The starting design was a nanobody set against a bacterial VOC domain-containing protein.

Target sequence: MFFQCAEAFVTIATNNFSELVDFYIQFLSQKPSNYIPNVYAQFQLSGLKIAIFKPKESHLAEFNDSFKSSMSLCLEVKDLETVMSHLENLGHPPFHEITNASHGREVYAYDIDGNRIILHQSHAKGKF

Starting nanobody: EVQLVESGGGLVQAGGSLRLSCVASGIDLENSYMAWYRQPPGNERDWVATIFRELTKEADSVKGRFTVSRDNAKNTLYLQMNSLEPEDTATYYCWDGRHRIWGQGTLVTVSS

Predicted starting complex, target first:
């Protein structure tokens, strides 16, 4: 027996729907698909779909405090400094210094709700 | 109603200091991305500093000279500006990233 699923994607719950969607529009330079105002929006990244939704009021407490979540959106980028500058211009600068490791460089960023985005650049431009 | 009101701007000699204040109404400052921007005469708004929860960051052009901070009890955001240069002349704006609200701005003029 093996696991089957037709599709896999990540969801982000928010009580700040328009603001969070606007952040991702600007950050990703992409308009959402399947957009329903104040309800649902999707973004298509390389190999990953992200869906943003507004949960029912009765479910809000289940989604509080994303800052402590162990899950992150990890984005492999060609030029870490360029993406960092982009976030700075949006008022969402990465707060920490770049971490260097044997496999690449990375820095953490956060969206307006505090969901962690890990920006990673593999060693040497040629590897990405 | 959500509102941001800046104060503390004025005329200062190069090398001097100013502290800007931004009093927020209807905003949870601790859990909002709060920022300072500035608009030099005839130019676009430039990001200056951001604070979110316990994290702060200042732009490289002002690093070591400007410090963003927050007083949650007074619901007030601050920008401490030291070692001011003529190039720091601008209208300074408080910005709330969660509600996408700007203050009306406070003018800082640095004379040489």
């Amino acid at each position: 027996m093996f696991f089957q699923c037709a599709e896999a994607f990540v969801t982000i719950a928010t009580n700040n729907f328009s603001e969070l969607v606007d952040f991702y529009i600007q950050f990703l330079s992409q308009k959402p698909s399947n957009y329903i105002p104040n309800v649902y929006a999707q973004f298509q990244l390389s190999g990953l779909k992200i869906a943003i939704f507004k949960p029912k009021e009765s479910h809000l407490a289940e989604f509080n405090d994303s800052f402590k979540s162990s899950m992150s959106l990890c984005l492999e980028v060609k030029d870490l400094e360029t993406v960092m500058s982009h976030l700075e211009n949006l008022g969402h600068p990465p707060f920490h210094e770049i971490t260097n490791a044997s496999h690449g460089r990375e820095v953490y960023a956060y969206d307006i709700d505090g969901n962690r985005i890990i920006l990673h650049q593999s060693h040497a431009k040629g590897k990405f | 109603e959500v509102q941001l009101v800046e104060s503390g701007g004025g005329l200062v000699q190069a090398g001097g200091s100013l502290r800007l204040s931004c009093v927020a109404s209807g905003i949870d400052l601790e859990n909002s991305y709060m920022a300072w921007y500035r608009q030099p005469p005839g130019n676009e708004r430039d990001w200056v500093a951001t604070i979110f929860r316990e994290l702060t960051k200042e732009a490289d052009s002002v690093k070591g000279r400007f410090t963003v901070s927050r007083d949650n009890a007074k619901n007030t955001l601050y920008l401490q500006m030291n070692s001011l240069e003529p190039e720091d002349t601008a209208t300074y704006y408080c910005w709330d990233g969660r509600h996408r609200i700007w203050g009306q701005g406070t003018l800082v003029t640095v004379s040489s």

Residues are numbered sequentially along each chain, not by an antibody scheme. All structures and effects on binding described here were computed, not measured.

The nanobody's CDR2 lay across target F67 and F95, while Y33 of CDR1 packed against target H92, F95, Y110 and I112. Framework residue W47 rested on target E88 and P93. From CDR3, W95 touched target G91, and R98 and R100 formed salt bridges with target D113 and D22. Each trial altered the best design so far, called the baseline.

## Trial 1: F52L/K57Y

Swapped into the baseline, F52L/K57Y was predicted to impair binding severely, and was dropped. In CDR2, F52 had packed on target F67, F95 and G114, and K57 on target F95. The variant could not be placed reliably, so its contacts were unknown. Leucine may have covered the aromatic patch poorly, but the tyrosine could equally have been responsible.

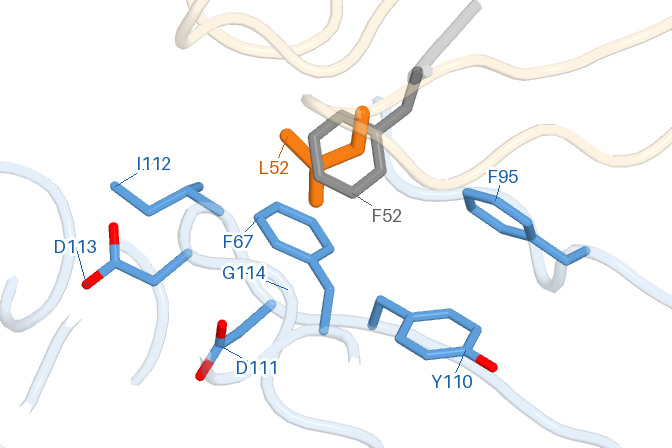
F52L beside target F67, F95 and Y110, with the old side chain gray, the new one orange and target residues blue. Throughout, dashed lines are the polar contacts of just the one model drawn; a bond that most other predictions lack is treated as absent in the text.

## Trial 2: L55Y/K57R/G97M

When L55Y/K57R/G97M was modeled, the complex was greatly destabilized, and the baseline stood. Binder L55 had lain against target F67, F95 and Y110, K57 against F95, and G97 of CDR3 had grazed target I112. No dependable pose emerged. All three swaps added bulk, so crowding was a plausible cause, though its site could not be identified.

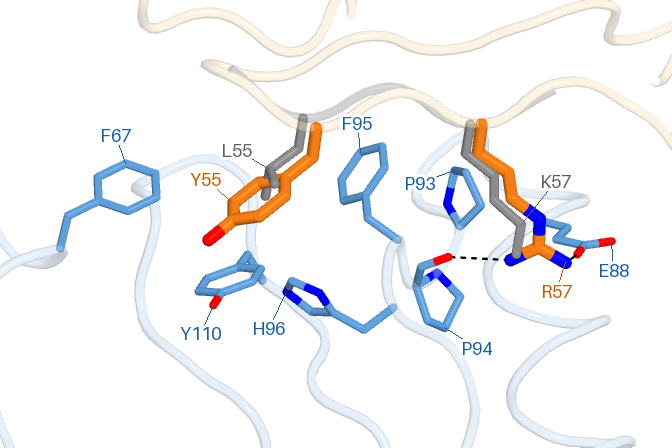
L55Y and K57R with target F67, P93, F95 and Y110.

## Trial 3: Y33K/R53A

With Y33K/R53A, the predicted complex seemed more loosely bound, and the pair was discarded. Binder K33 hydrogen-bonded to target H92 and, like the tyrosine, to the Y110 backbone, but lost the ring's packing on F95, Y110 and I112. In CDR2, A53 still touched target F67. The missing ring was the likelier cost, although neither swap was isolated.

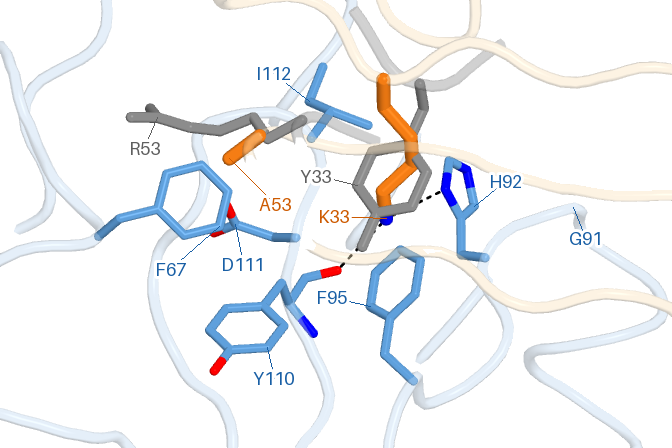
Y33K and R53A with target F67, H92, F95, Y110 and I112.

## Trial 4: R98K

Introduced into the baseline, R98K made little difference to predicted binding and was not kept. The arginine had hydrogen-bonded to target N16 and the I112 backbone, besides pairing with D113. Lysine merely packed on N16 and I112, suggesting that those polar bonds contributed little overall.

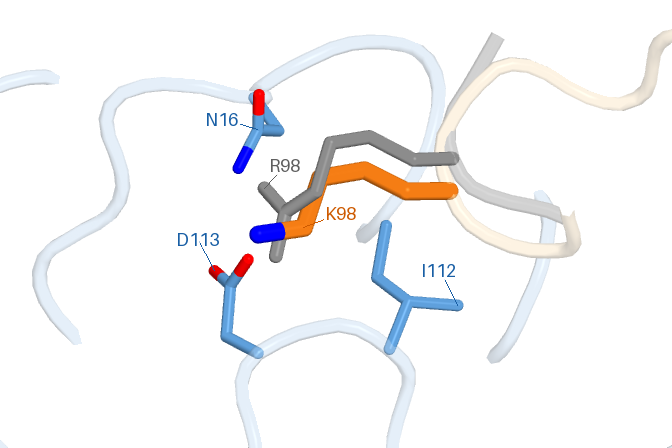
R98K with target N16, I112 and D113.

## Trial 5: T56S

When T56S was modeled, the complex was essentially unaffected, so threonine stayed. Both side chains at this CDR2 position only brushed target F95, and the lost methyl group apparently had little to do.

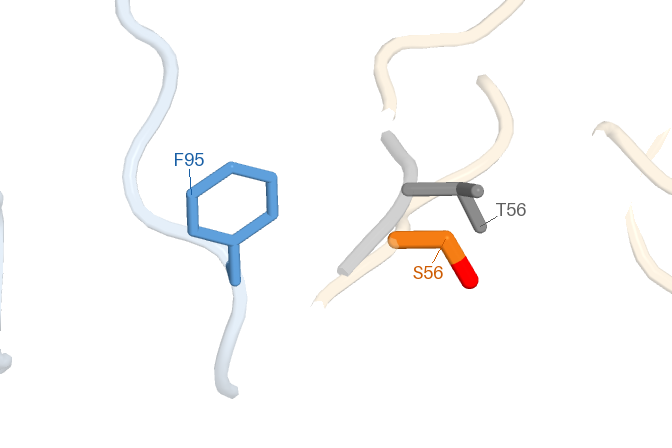
T56S beside target F95.

## Trial 6: N31D/R98M/H99K

With N31D/R98M/H99K, the predicted complex seemed more tightly bound, and this became the baseline. Binder M98 traded arginine's polar bonds for packing on target N16 and I112, a surface suited to its flexible, nonpolar chain. K99 formed a salt bridge with target E19, which histidine had scarcely reached. Position 31, in CDR1, made no steady contact before or after. Either CDR3 swap could have helped, but the credit could not be divided among the three.

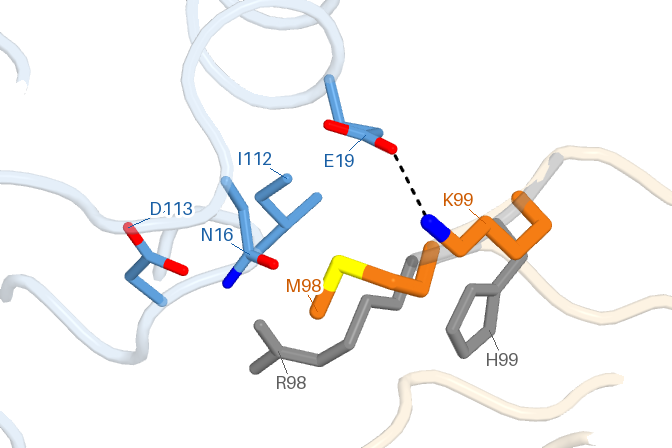
R98M and H99K with target N16, E19, I112 and D113.

## Trial 7: R53S/K57F/W95L

Placed in the new baseline, R53S/K57F/W95L sharply weakened predicted binding and was set aside. Binder R53 had packed on target F67 and, in this baseline, paired with D65. K57 had lain along target P93 and F95 while hydrogen-bonding to the P94 backbone, which a phenylalanine side chain cannot do. W95 had covered target G91. The variant's pose was too uncertain to show which loss mattered.

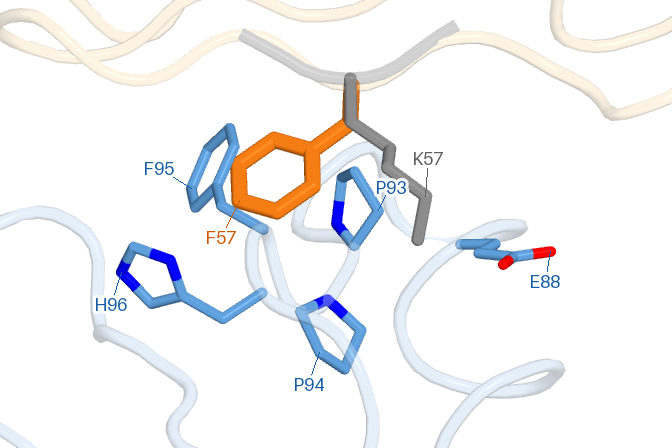
K57F, laid onto the earlier design's pose, with target P93, P94 and F95.

## Trial 8: L55M

When L55M was modeled, the complex was stabilized, and the swap was carried forward. Methionine met the same target rings as leucine: F67, F95 and Y110. The contacts alone therefore did not explain the gain, though an unbranched chain with a polarizable sulfur may have fitted those rings more closely.

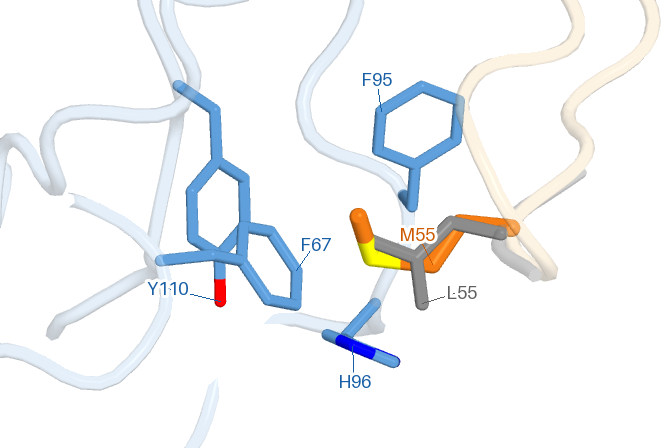
L55M among target F67, F95, H96 and Y110.

## Trial 9: W95L/G97Y

With W95L/G97Y, the modeled complex seemed far more loosely bound, and both swaps were dropped. Binder L95 lost tryptophan's contact with target G91, while Y97 packed on target H92 and hydrogen-bonded to the G91 backbone. Elsewhere, despite some new contacts, framework Y37 lost its hydrogen bonds to the target backbone at N89 and G91, as did binder K57 at P94. Moving bulk within CDR3 may have unsettled the fit along this stretch.

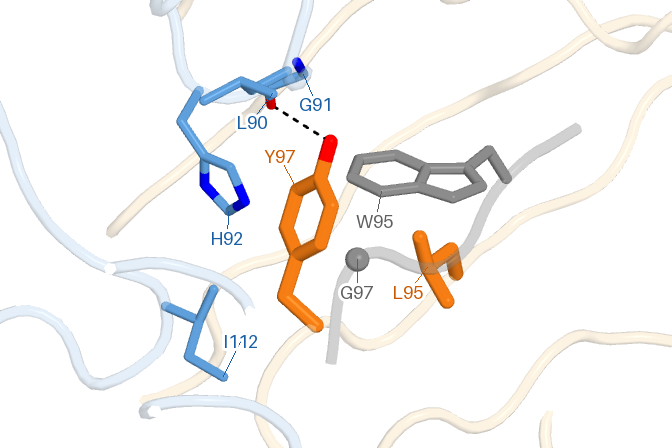
W95L and G97Y with target L90, G91, H92 and I112.

## Trial 10: Y33H/T50Y/T56F

Swapped into the baseline, Y33H/T50Y/T56F was expected to impair binding heavily, and went no further. Binder Y33 had spanned target H92, F95, Y110 and I112, while T56 was peripheral. T50, in CDR2, had packed on target P93 and F95 and hydrogen-bonded to the G91 backbone. Tyrosine may have been too large for that site, but without a trustworthy pose this remained conjecture.

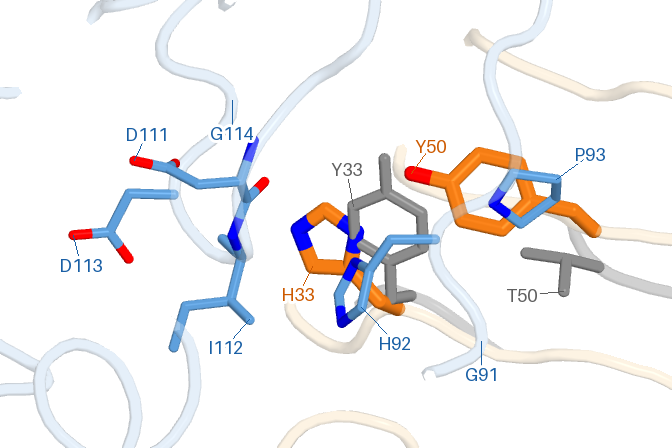
Y33H and T50Y with target G91, H92, P93 and I112.

## Trial 11: F52W

When F52W was modeled, the complex gained stability, and the variant became the baseline. Tryptophan kept phenylalanine's contacts with target F67, F95, Y110 and G114, and its broader ring probably covered them more fully. The gain came even though binder M55 lost touch with target Y110 and binder K99 lost its salt bridge to E19.

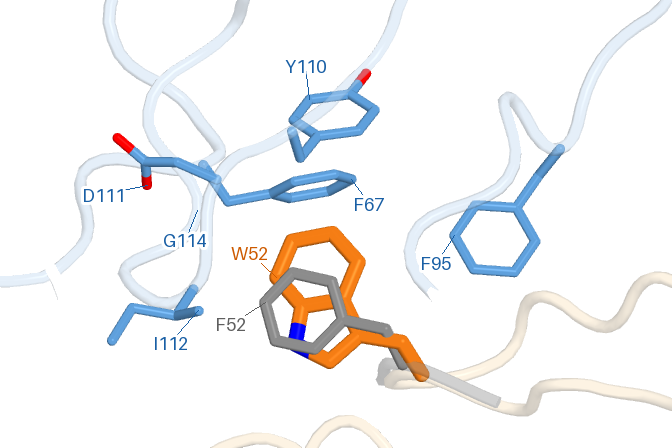
F52W with target F67, F95, Y110 and G114.

## Trial 12: T56Y

With T56Y, the predicted complex seemed about as tightly bound, and threonine was retained. Even tyrosine only skimmed target F95, suggesting that this position lay outside the main interface. Other changes, including a new salt bridge from binder K57 to target E88, brought no net benefit.

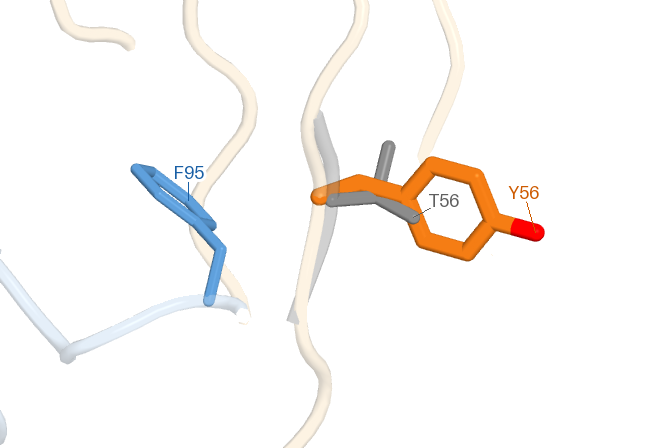
T56Y beside target F95.

## Trial 13: Y33N/T50I/G97N

Added to the baseline, Y33N/T50I/G97N reduced predicted binding and was not adopted. Binder N33 gave up the ring's packing and hardly reached target F95. I50 still packed on target P93 and F95 but lacked threonine's hydrogen bond to the G91 backbone, while N97 gained one to target H92. The pose shifted, and binder Y37 lost its bonds to the target backbone. The new polar contacts apparently could not offset these losses.

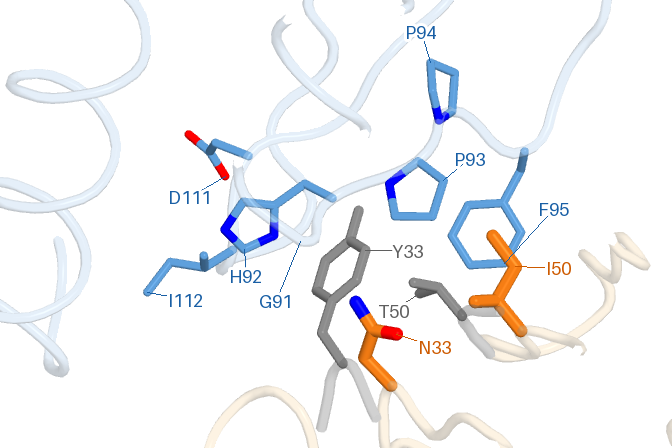
Y33N and T50I with target G91, H92, P93, F95 and I112.

## Trial 14: Y33F/G97S

When Y33F/G97S was modeled, the complex became more stable, and both swaps entered the baseline. Binder F33 gave up the hydrogen bond to the target Y110 backbone but packed on Y110 and D111 as well as H92, F95 and I112. S97 packed against target H92 and hydrogen-bonded to it, adding a polar contact with little bulk. The tyrosine hydroxyl thus appeared dispensable, although either swap might have supplied the gain.

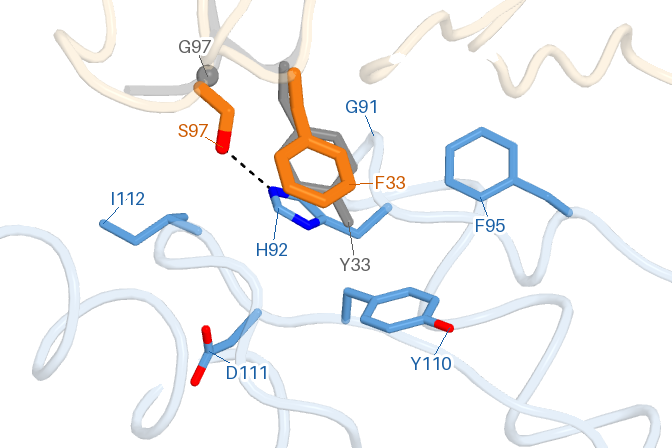
Y33F and G97S with target H92, F95, Y110, D111 and I112.

## Trial 15: S97R/R100K

With S97R/R100K, the computed complex seemed much more loosely bound, so the baseline stood. Binder R97 reached target D22 and Q26 with a salt bridge and a hydrogen bond, and still packed on H92, but lost serine's hydrogen bond there. K100 kept the salt bridge to target D22 without arginine's packing on E19 and D22. Crowding or competition for D22 might have contributed, but the contacts did not readily explain so large a loss.

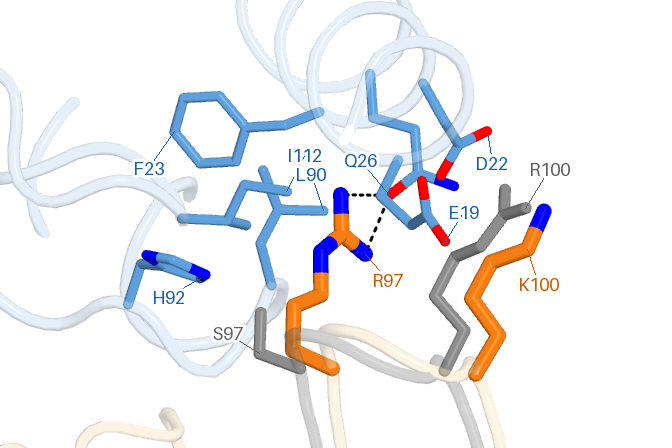
S97R and R100K with target E19, D22, Q26 and H92.

## Trial 16: R53I

Swapped into the baseline, R53I left predicted binding largely unaltered and was not carried forward. Isoleucine packed on target F67 as arginine had, suggesting that this contact needed no positive charge.

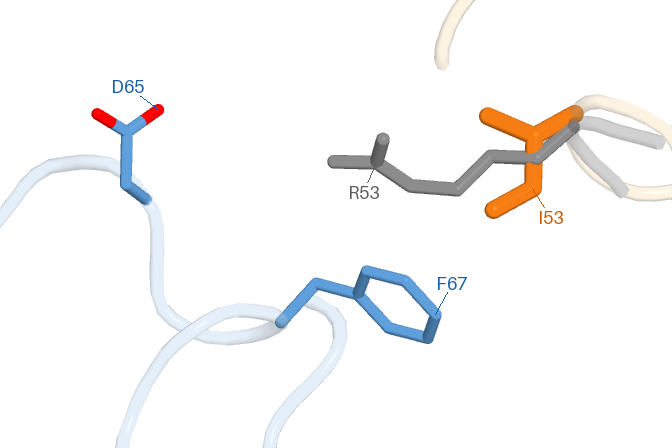
R53I with target D65 and F67.

## Trial 17: F33N

When F33N was modeled, the complex was strongly destabilized, and phenylalanine stayed. Asparagine hydrogen-bonded to target H92 and still touched it, but no longer packed on F95, Y110, D111 or I112. Made alone, this swap suggested that a hydrogen bond could not replace broad ring packing here, in keeping with the earlier variants that carried polar replacements.

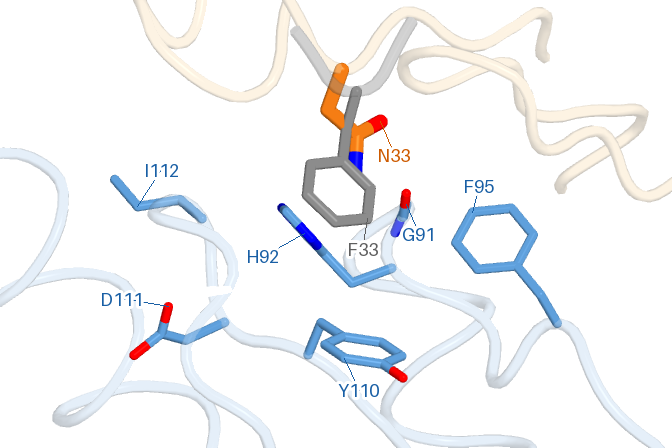
F33N with target H92, F95, Y110, D111 and I112.

## What the target wants from a binder

The best design came from trial 14 and carried N31D/Y33F/F52W/L55M/G97S/R98M/H99K. It had a confidently modeled interface and was predicted to bind far better than the start.

Final nanobody: EVQLVESGGGLVQAGGSLRLSCVASGIDLEDSFMAWYRQPPGNERDWVATIWREMTKEADSVKGRFTVSRDNAKNTLYLQMNSLEPEDTATYYCWDSMKRIWGQGTLVTVSS

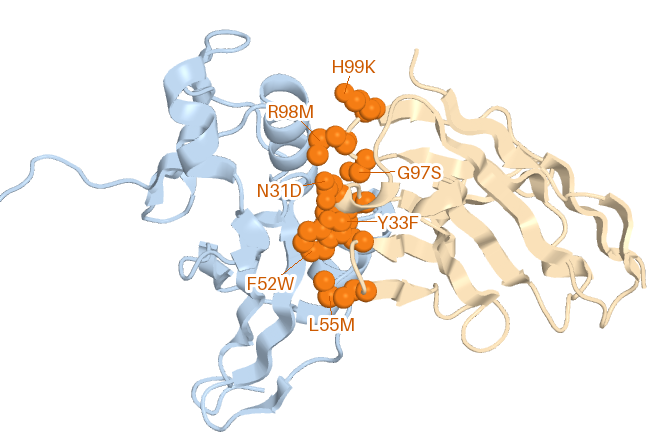
The final complex, with the target pale blue, the binder pale orange and side chains that differ from the start as orange spheres.

The predictions favored aromatic and nonpolar cover for the target patch formed by F67, H92, F95, Y110 and I112. On the binder, that meant phenylalanine or tyrosine at 33, tryptophan at 52 and methionine at 55. Small, polar serine at 97 suited target H92, and methionine at 98 suited target N16 and I112, though both arrived alongside other swaps.

Binder Y37, W47, T50, K57 and W95 lined the target from E88 to F95, and R100 paired with target D22. Variants replacing T50, K57, W95 or R100 all fared worse in the models, but always with other swaps present, so keeping them was a cautious preference. Position 56 tolerated small and large side chains, and 53 accepted isoleucine.

The predictions argued most clearly against replacing the ring at binder 33 with a small polar side chain, and more tentatively against bulk at 97 or disturbing the hydrogen bonds to the target backbone at N89 and G91. Extra salt bridges were no dependable route to stronger predicted binding, which more often followed well-fitted packing around target F95.